Engineer: The target is an HTH marR-type domain-containing protein from Betaproteobacteria: MRSSILRMRNNSSPDAASTGPTGKHSPRLFNLLSQARQNLFRSADAVFTSELGYSGTQVVALFVLKSEEGCQLKDLGRLLQLKNSAVTGLVSRMEENGLIVRGQSALDARAGSLQLSPRGQQVLAAALPVLDSLNAQLKHGFSEEELAVVARFLIHAAGLRFHQDHPPSTTPQEQDHAST

The starting binder is a nanobody: EVQLVESGGGLVQAGGSLRLFCAASGFTFSSYIMAWLRQAPGKRREWVADIIDKGTTNYADSVKDRFTISRDNAKNTVSLQMNSLKPEDTAIYFCARYDLDKIFLSLFVRINLDYWGQGTQVTVSS

The two are predicted to dock like this:
Amino acid sequence: MRSSILRMRNNSSPDAASTGPTGKHSPRLFNLLSQARQNLFRSADAVFTSELGYSGTQVVALFVLKSEEGCQLKDLGRLLQLKNSAVTGLVSRMEENGLIVRGQSALDARAGSLQLSPRGQQVLAAALPVLDSLNAQLKHGFSEEELAVVARFLIHAAGLRFHQDHPPSTTPQEQDHAST
Amino acid sequence: EVQLVESGGGLVQAGGSLRLFCAASGFTFSSYIMAWLRQAPGKRREWVADIIDKGTTNYADSVKDRFTISRDNAKNTVSLQMNSLKPEDTAIYFCARYDLDKIFLSLFVRINLDYWGQGTQVTVSS
């Protein structure tokens, strides 16, 4: 980190002010977010496997491909937040399962364009009510006002980039030392 | 087809007032949380205010007590009354809705939970 974390507000958090010195810490948001994401995906993966016969990652990929028809492998990886090797393996499995095809877009004759097959479209259509149910279960027990705050927090967090201290002012181009 | 169309922007002197409007169509308006966002030149889009179906409102600290968000579910409109305007309020103002039905997917896919319109320019001269 080259700079200190950006101060977005000057007011102290009430939670921080109420935290005692031992054992009575405020929840750690990073740990809670990571644990929730991991547990939710694992639970949803079991549901998709049971209901549809496909992994949660494959089902989520179908949703992305429907929304981004004709996208390339790199675009799918970016949207799913997967490294190139992981998305390559995913696409291979989805092709093997008959869910997607390559290079059949009438608008793009080049190889590498990804499209849903008729089977992929059928599986996605079956997955949509399952996704709706999972989202409804996630929201259960919370008011619309509470969910508005949650949504605003998730939007903020998705766009947040932590600042670093400036490197020594002469440093950045030196990682390029063989050139320029 | 979801549409949010903002209007009411313009040039105003510091200390003045403006009222922004947003006309919504293509969805069940009364079921959604509506918001105003703004983006000043060279800055990231920031949240200004939101309002839920029952009329409960929230405001960013920088606009609290000067701005008032309201909604009319019969007309599918959201308004932002802006009083005591400052040059720092100069921005493009966007009407937005939050898509609570996509919270689960947003944990795994880069999708936006908010949808916003084209915006309306507000310029506050000193």

How does it sit?

Analyst: Every structure and outcome here comes from computation, with nothing measured. Numbering runs sequentially along each chain, without an antibody scheme. The binder's CDR3 loop lies across a largely hydrophobic helical surface, including the target's Phe41, Val60, Leu131 and Ile155. CDR1 and CDR2 sit by the target's acidic Glu144 and Glu145.

Engineer: What does Asp101Ser/Leu113Asn do to the binder?

Analyst: Asp101 forms a salt bridge with target Lys139 and a backbone hydrogen bond to Asn135, while Leu113 rests against target Leu154 and Ile155. The variant ranks far worse than the start and has no reliable pose. Losing either the charge pair or the hydrophobic contact could be responsible.

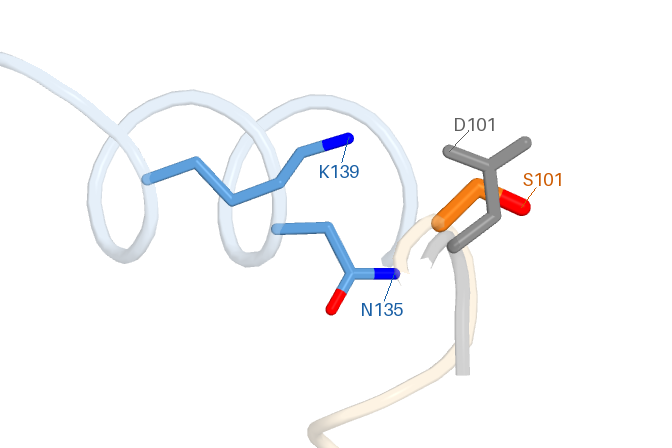
Asp101Ser beside target Asn135 and Lys139, with the old side chain gray, the new one orange and target residues blue. These views use one predicted model apiece and draw its polar contacts as dashes; the text counts only contacts that most of the models share.

Engineer: And Ile52Thr?

Analyst: Ile52, in CDR2, leans on target Glu145. This ranks lower than the start. Threonine only grazes target Glu144 and Ala148, so the smaller side chain probably covers this helix less well.

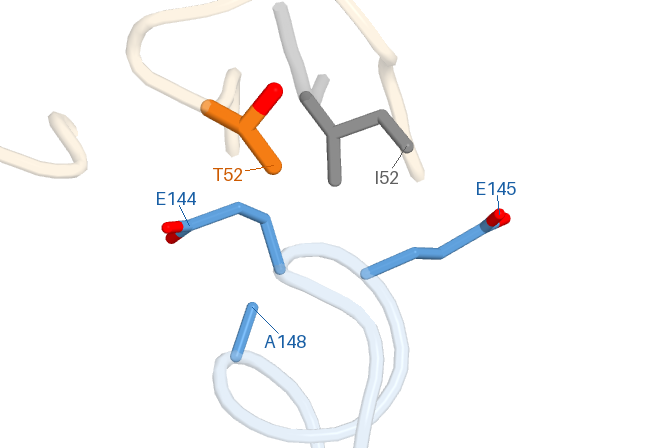
Ile52Thr with target Glu144, Glu145 and Ala148.

Engineer: What about Tyr32Arg?

Analyst: Tyr32, in CDR1, has no lasting contact with the target. The mutation ranks far below the start. Arginine makes no lasting contact either, and the contacts don't explain the drop.

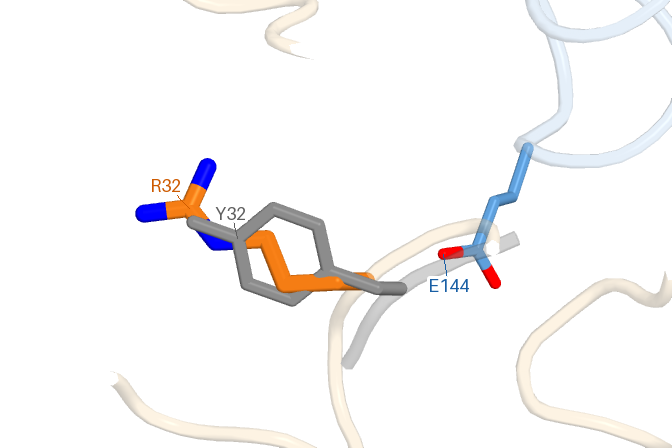
Tyr32Arg with target Glu144.

Engineer: How does Ile103Tyr/Arg110Asp fare?

Analyst: In CDR3, Ile103 touches target Leu138. Arg110 pairs backbone to backbone with target Leu79 and lies against it and Gln81. The result ranks far worse, with no dependable pose. Added bulk at 103 or reversed charge at 110 might unseat the loop.

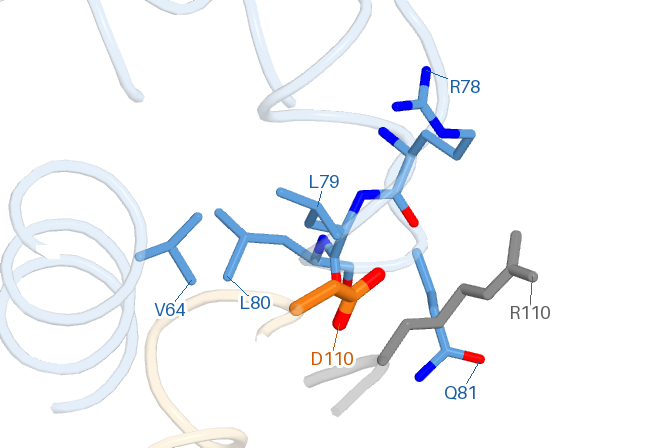
Arg110Asp, overlaid on the earlier pose, with target Arg78, Leu79 and Gln81.

Engineer: And Ile52Tyr/Leu105Trp?

Analyst: Ile52 meets target Glu145, and Leu105 in CDR3 nestles among target Val60, Phe63 and Leu131. This pair ranks far lower, leaving the start as the running best. No convincing pose emerges; either aromatic ring may be too large for its site.

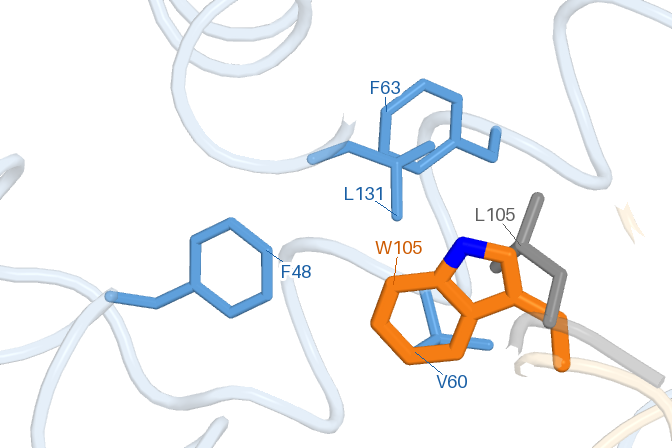
Leu105Trp with target Phe48, Val60, Phe63 and Leu131.

Engineer: What happens with Asp53Ser/Asn112Pro?

Analyst: Asp53, in CDR2, holds its negative charge near target Glu144, while Asn112 in CDR3 has no steady partner. The variant ranks better and becomes the running best. Ser53 hydrogen-bonds to Glu144 through both backbone and side chain, plausibly replacing repulsion with attraction. Pro112 makes no regular contact but might stiffen the loop, so the credit can't be assigned to either alone.

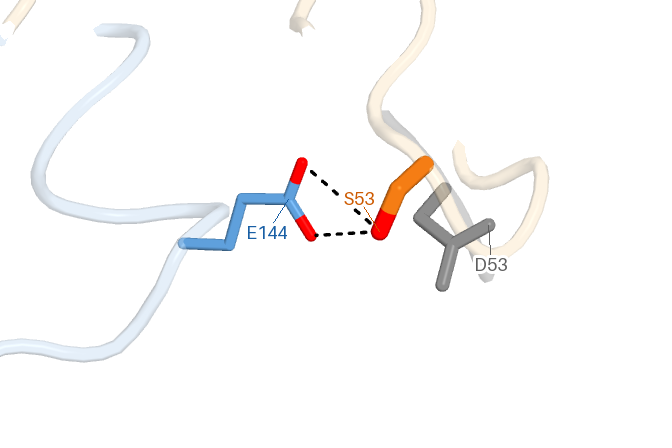
Asp53Ser with target Glu144.

Engineer: On that background, what does Val109Ala do?

Analyst: Val109, in CDR3, sits against target Val64. Alanine ranks higher and is carried forward. It only brushes target Val60, Val64 and Leu79 through Gln81, so a smaller side chain may let the loop settle more comfortably.

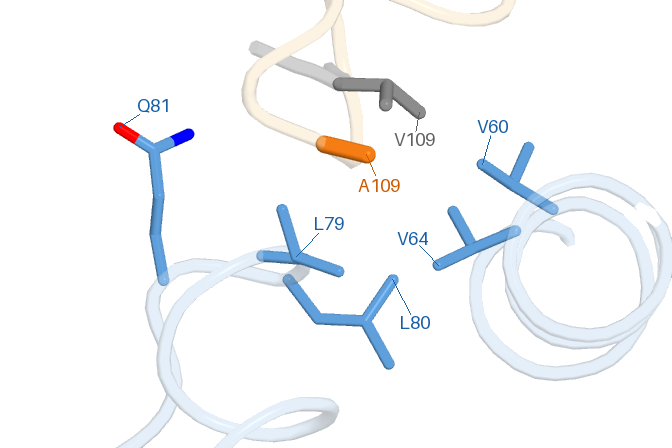
Val109Ala with target Val60, Val64, Leu79, Leu80 and Gln81.

Engineer: And Asp50Leu/Asp114Trp?

Analyst: Asp50, in CDR2, began with a salt bridge to target Arg152 but now only skims it and Ala148. Asp114, in CDR3, contacts target Ile155. This ranks worse than the running best. Leu50 reaches Ala148 and Trp114 keeps Ile155, but the binder's Tyr98 loses Ile155, perhaps displaced by the added bulk.

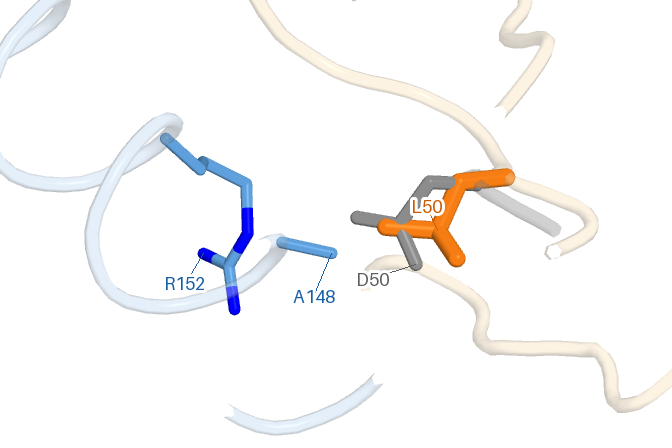
Asp50Leu with target Ala148 and Arg152.

Engineer: What comes of Phe108Gly/Leu113Tyr?

Analyst: Phe108, in CDR3, lies against target Phe41 and Val60, and Leu113 against target Leu154 and Ile155. The design ranks far lower. Gly108 barely reaches target Leu80, Tyr113 keeps only Ile155, and the binder's Leu107 loses its backbone hydrogen bond to target Arg37. Removing the ring probably leaves a hydrophobic gap, though tyrosine may also fit poorly.

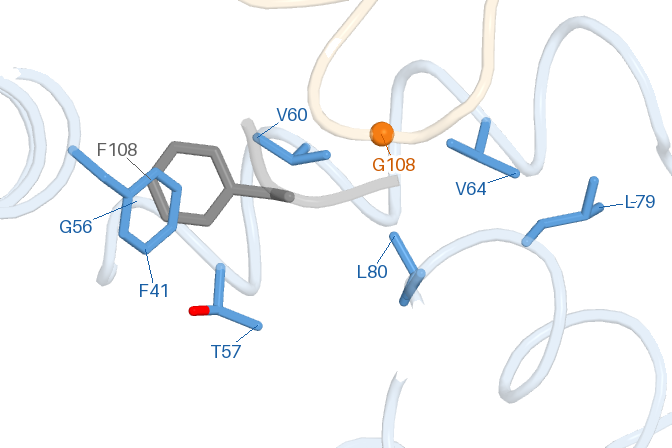
Phe108Gly with target Phe41, Val60 and Leu80.

Engineer: And Leu113Trp by itself?

Analyst: It replaces the same leucine on target Leu154 and Ile155, and ranks far worse. Tryptophan retains only Ile155, the pose shifts, and the binder's Ile33 and Asp114 come away from target Glu144 and Ile155, respectively. The site appears too tight for a large ring.

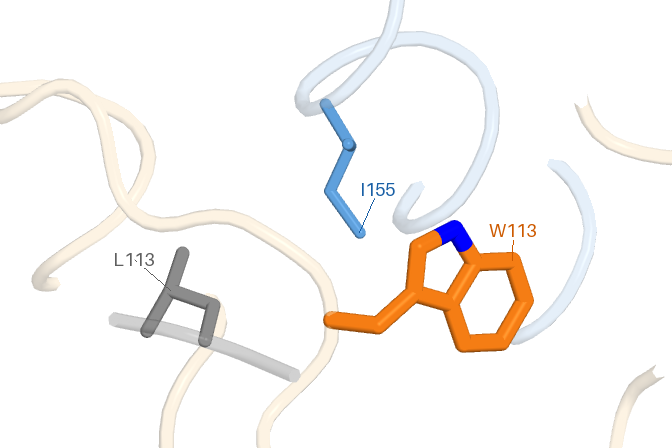
Leu113Trp near target Ile155, with the old binder overlaid on the new pose.

Engineer: How about Asp101Thr/Leu107Ile?

Analyst: In the running best, both make backbone hydrogen bonds, Asp101 to target Asn135 and Leu107 to target Arg37. The pair ranks lower. Both bonds survive, and Ile107 adds contact with target Leu40 and Phe41, so the contacts don't account for it. Branching next to the backbone might strain the loop.

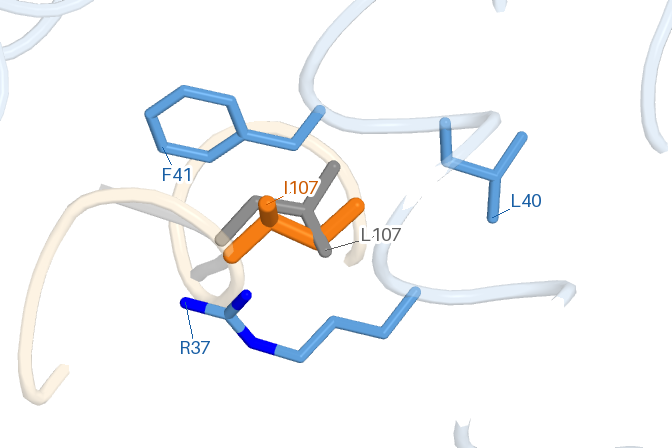
Leu107Ile with target Arg37, Leu40 and Phe41.

Engineer: What does the round with Asp101Pro/Phe108Thr show?

Analyst: Asp101 bonds to target Asn135, and Phe108 covers target Phe41 and Val60. Replacing both ranks far worse. Proline, lacking an amide hydrogen, touches Asn135 without that bond. Thr108 keeps Phe41 and gains a backbone bond to target Arg37, but gives up Val60. Either loss could matter.

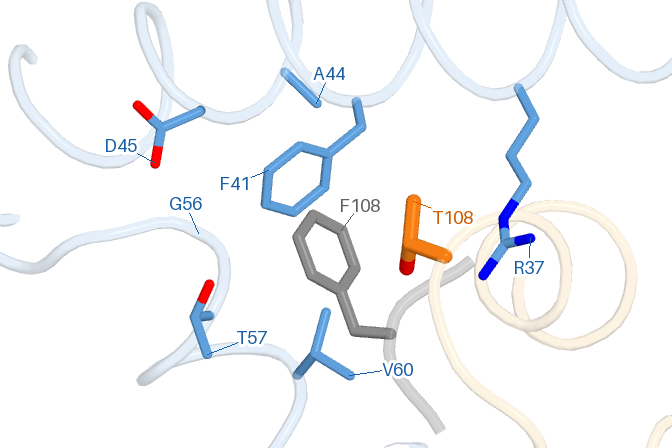
Phe108Thr with target Arg37, Phe41 and Val60.

Engineer: And Leu107Trp?

Analyst: Leu107 holds target Arg37 through its backbone. The ranking is essentially unchanged, so leucine stays. Tryptophan preserves the bond and spreads over target Leu33, Ala36, Arg37 and Leu40, suggesting that there is room here but little reward for filling it.

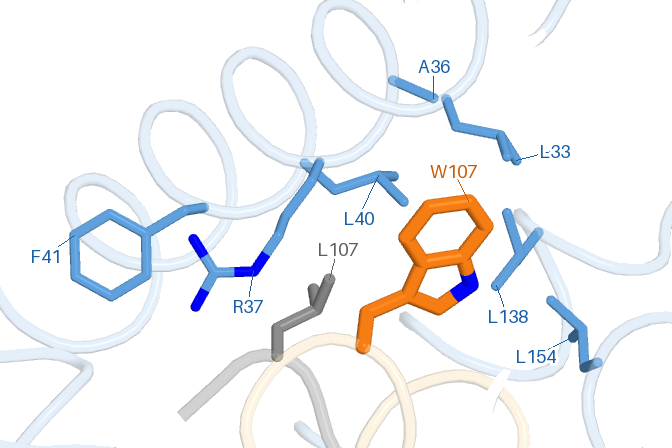
Leu107Trp with target Leu33, Ala36, Arg37 and Leu40.

Engineer: Where does Asp101Asn/Leu113Ile land?

Analyst: Asp101 has its backbone bond to target Asn135, and Leu113 its contact with target Leu154 and Ile155. The variant ranks far below the running best and yields no trustworthy pose. Both mutations are conservative, so the charge at 101, the exact shape at 113, or both may be important.

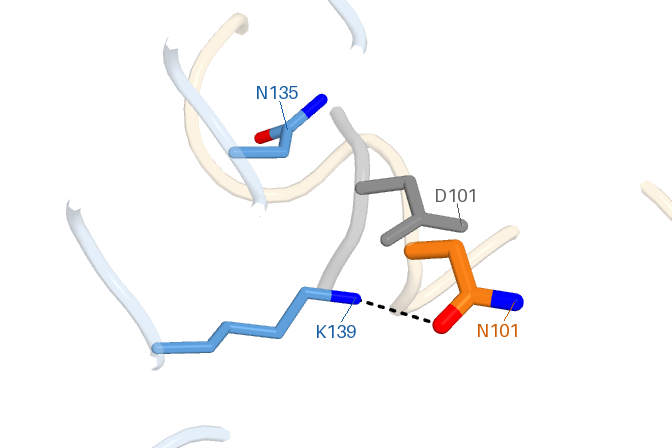
Asp101Asn with target Asn135 and Lys139.

Engineer: What about Ser53Arg/Phe104Ile?

Analyst: Ser53 hydrogen-bonds to target Glu144, and Phe104 in CDR3 sits among target Ala44, Leu131 and Leu134. This combination ranks higher and becomes the running best. Arg53 keeps the backbone bond, lies along Glu144 and forms a salt bridge with it. Ile104 keeps both leucines and exchanges Ala44 for target Phe48. Charge pairing, a better hydrophobic fit, or both could contribute.

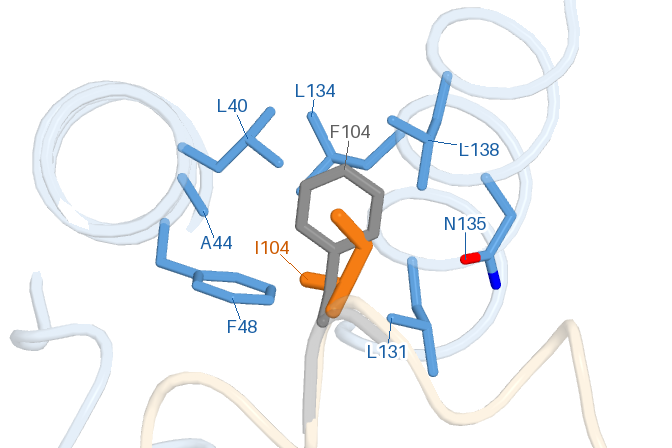
Phe104Ile with target Ala44, Phe48, Leu131 and Leu134.

Engineer: And Arg53Ser/Asp114Tyr?

Analyst: Arg53 has that salt bridge to target Glu144, and Asp114 touches target Ile155. The variant ranks about level, so neither mutation is kept. Ser53 hydrogen-bonds to Glu144 again, and Tyr114 stays on Ile155. The salt bridge may add little over serine, unless tyrosine offsets its loss.

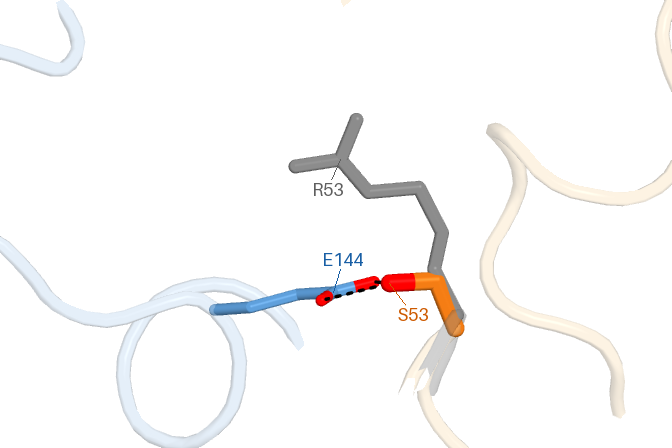
Arg53Ser with target Glu144.

Engineer: Which design is best overall?

Analyst: The one carrying Asp53Arg/Phe104Ile/Val109Ala/Asn112Pro. It ranks far better than the start and has a confidently predicted interface.

Its sequence is: EVQLVESGGGLVQAGGSLRLFCAASGFTFSSYIMAWLRQAPGKRREWVADIIRKGTTNYADSVKDRFTISRDNAKNTVSLQMNSLKPEDTAIYFCARYDLDKIILSLFARIPLDYWGQGTQVTVSS

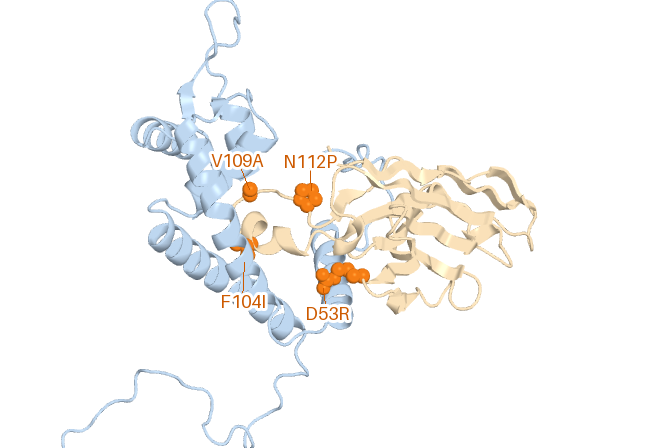
The whole final complex, with the target pale blue, the binder pale orange and side chains that differ from the start as orange spheres.

Engineer: What does this target want from a binder?

Analyst: The predictions favor a hydrophobic CDR3 with closely fitted side chains. The binder's Ile103 meets target Leu138 and Leu154, Ile104 and Leu105 gather around target Leu131, Phe108 covers target Phe41 and Val60, and Leu113 spans target Leu154 and Ile155. Small alanine is preferred to valine at 109, while 107 tolerates tryptophan. Backbone hydrogen bonds from Asp101, Leu107 and Arg110 tie the loop to target Asn135, Arg37 and Leu79. In CDR2, they favor isoleucine at 52 and serine or arginine at 53, facing the target's glutamates.

They disfavor arginine at binder position 32, threonine at 52, tryptophan at 113 and probably an acid at 53. Every variant replacing Asp101, Ile103, Leu105, Phe108 or Arg110 also ranks lower, so those look worth keeping, although each is changed only alongside another mutation.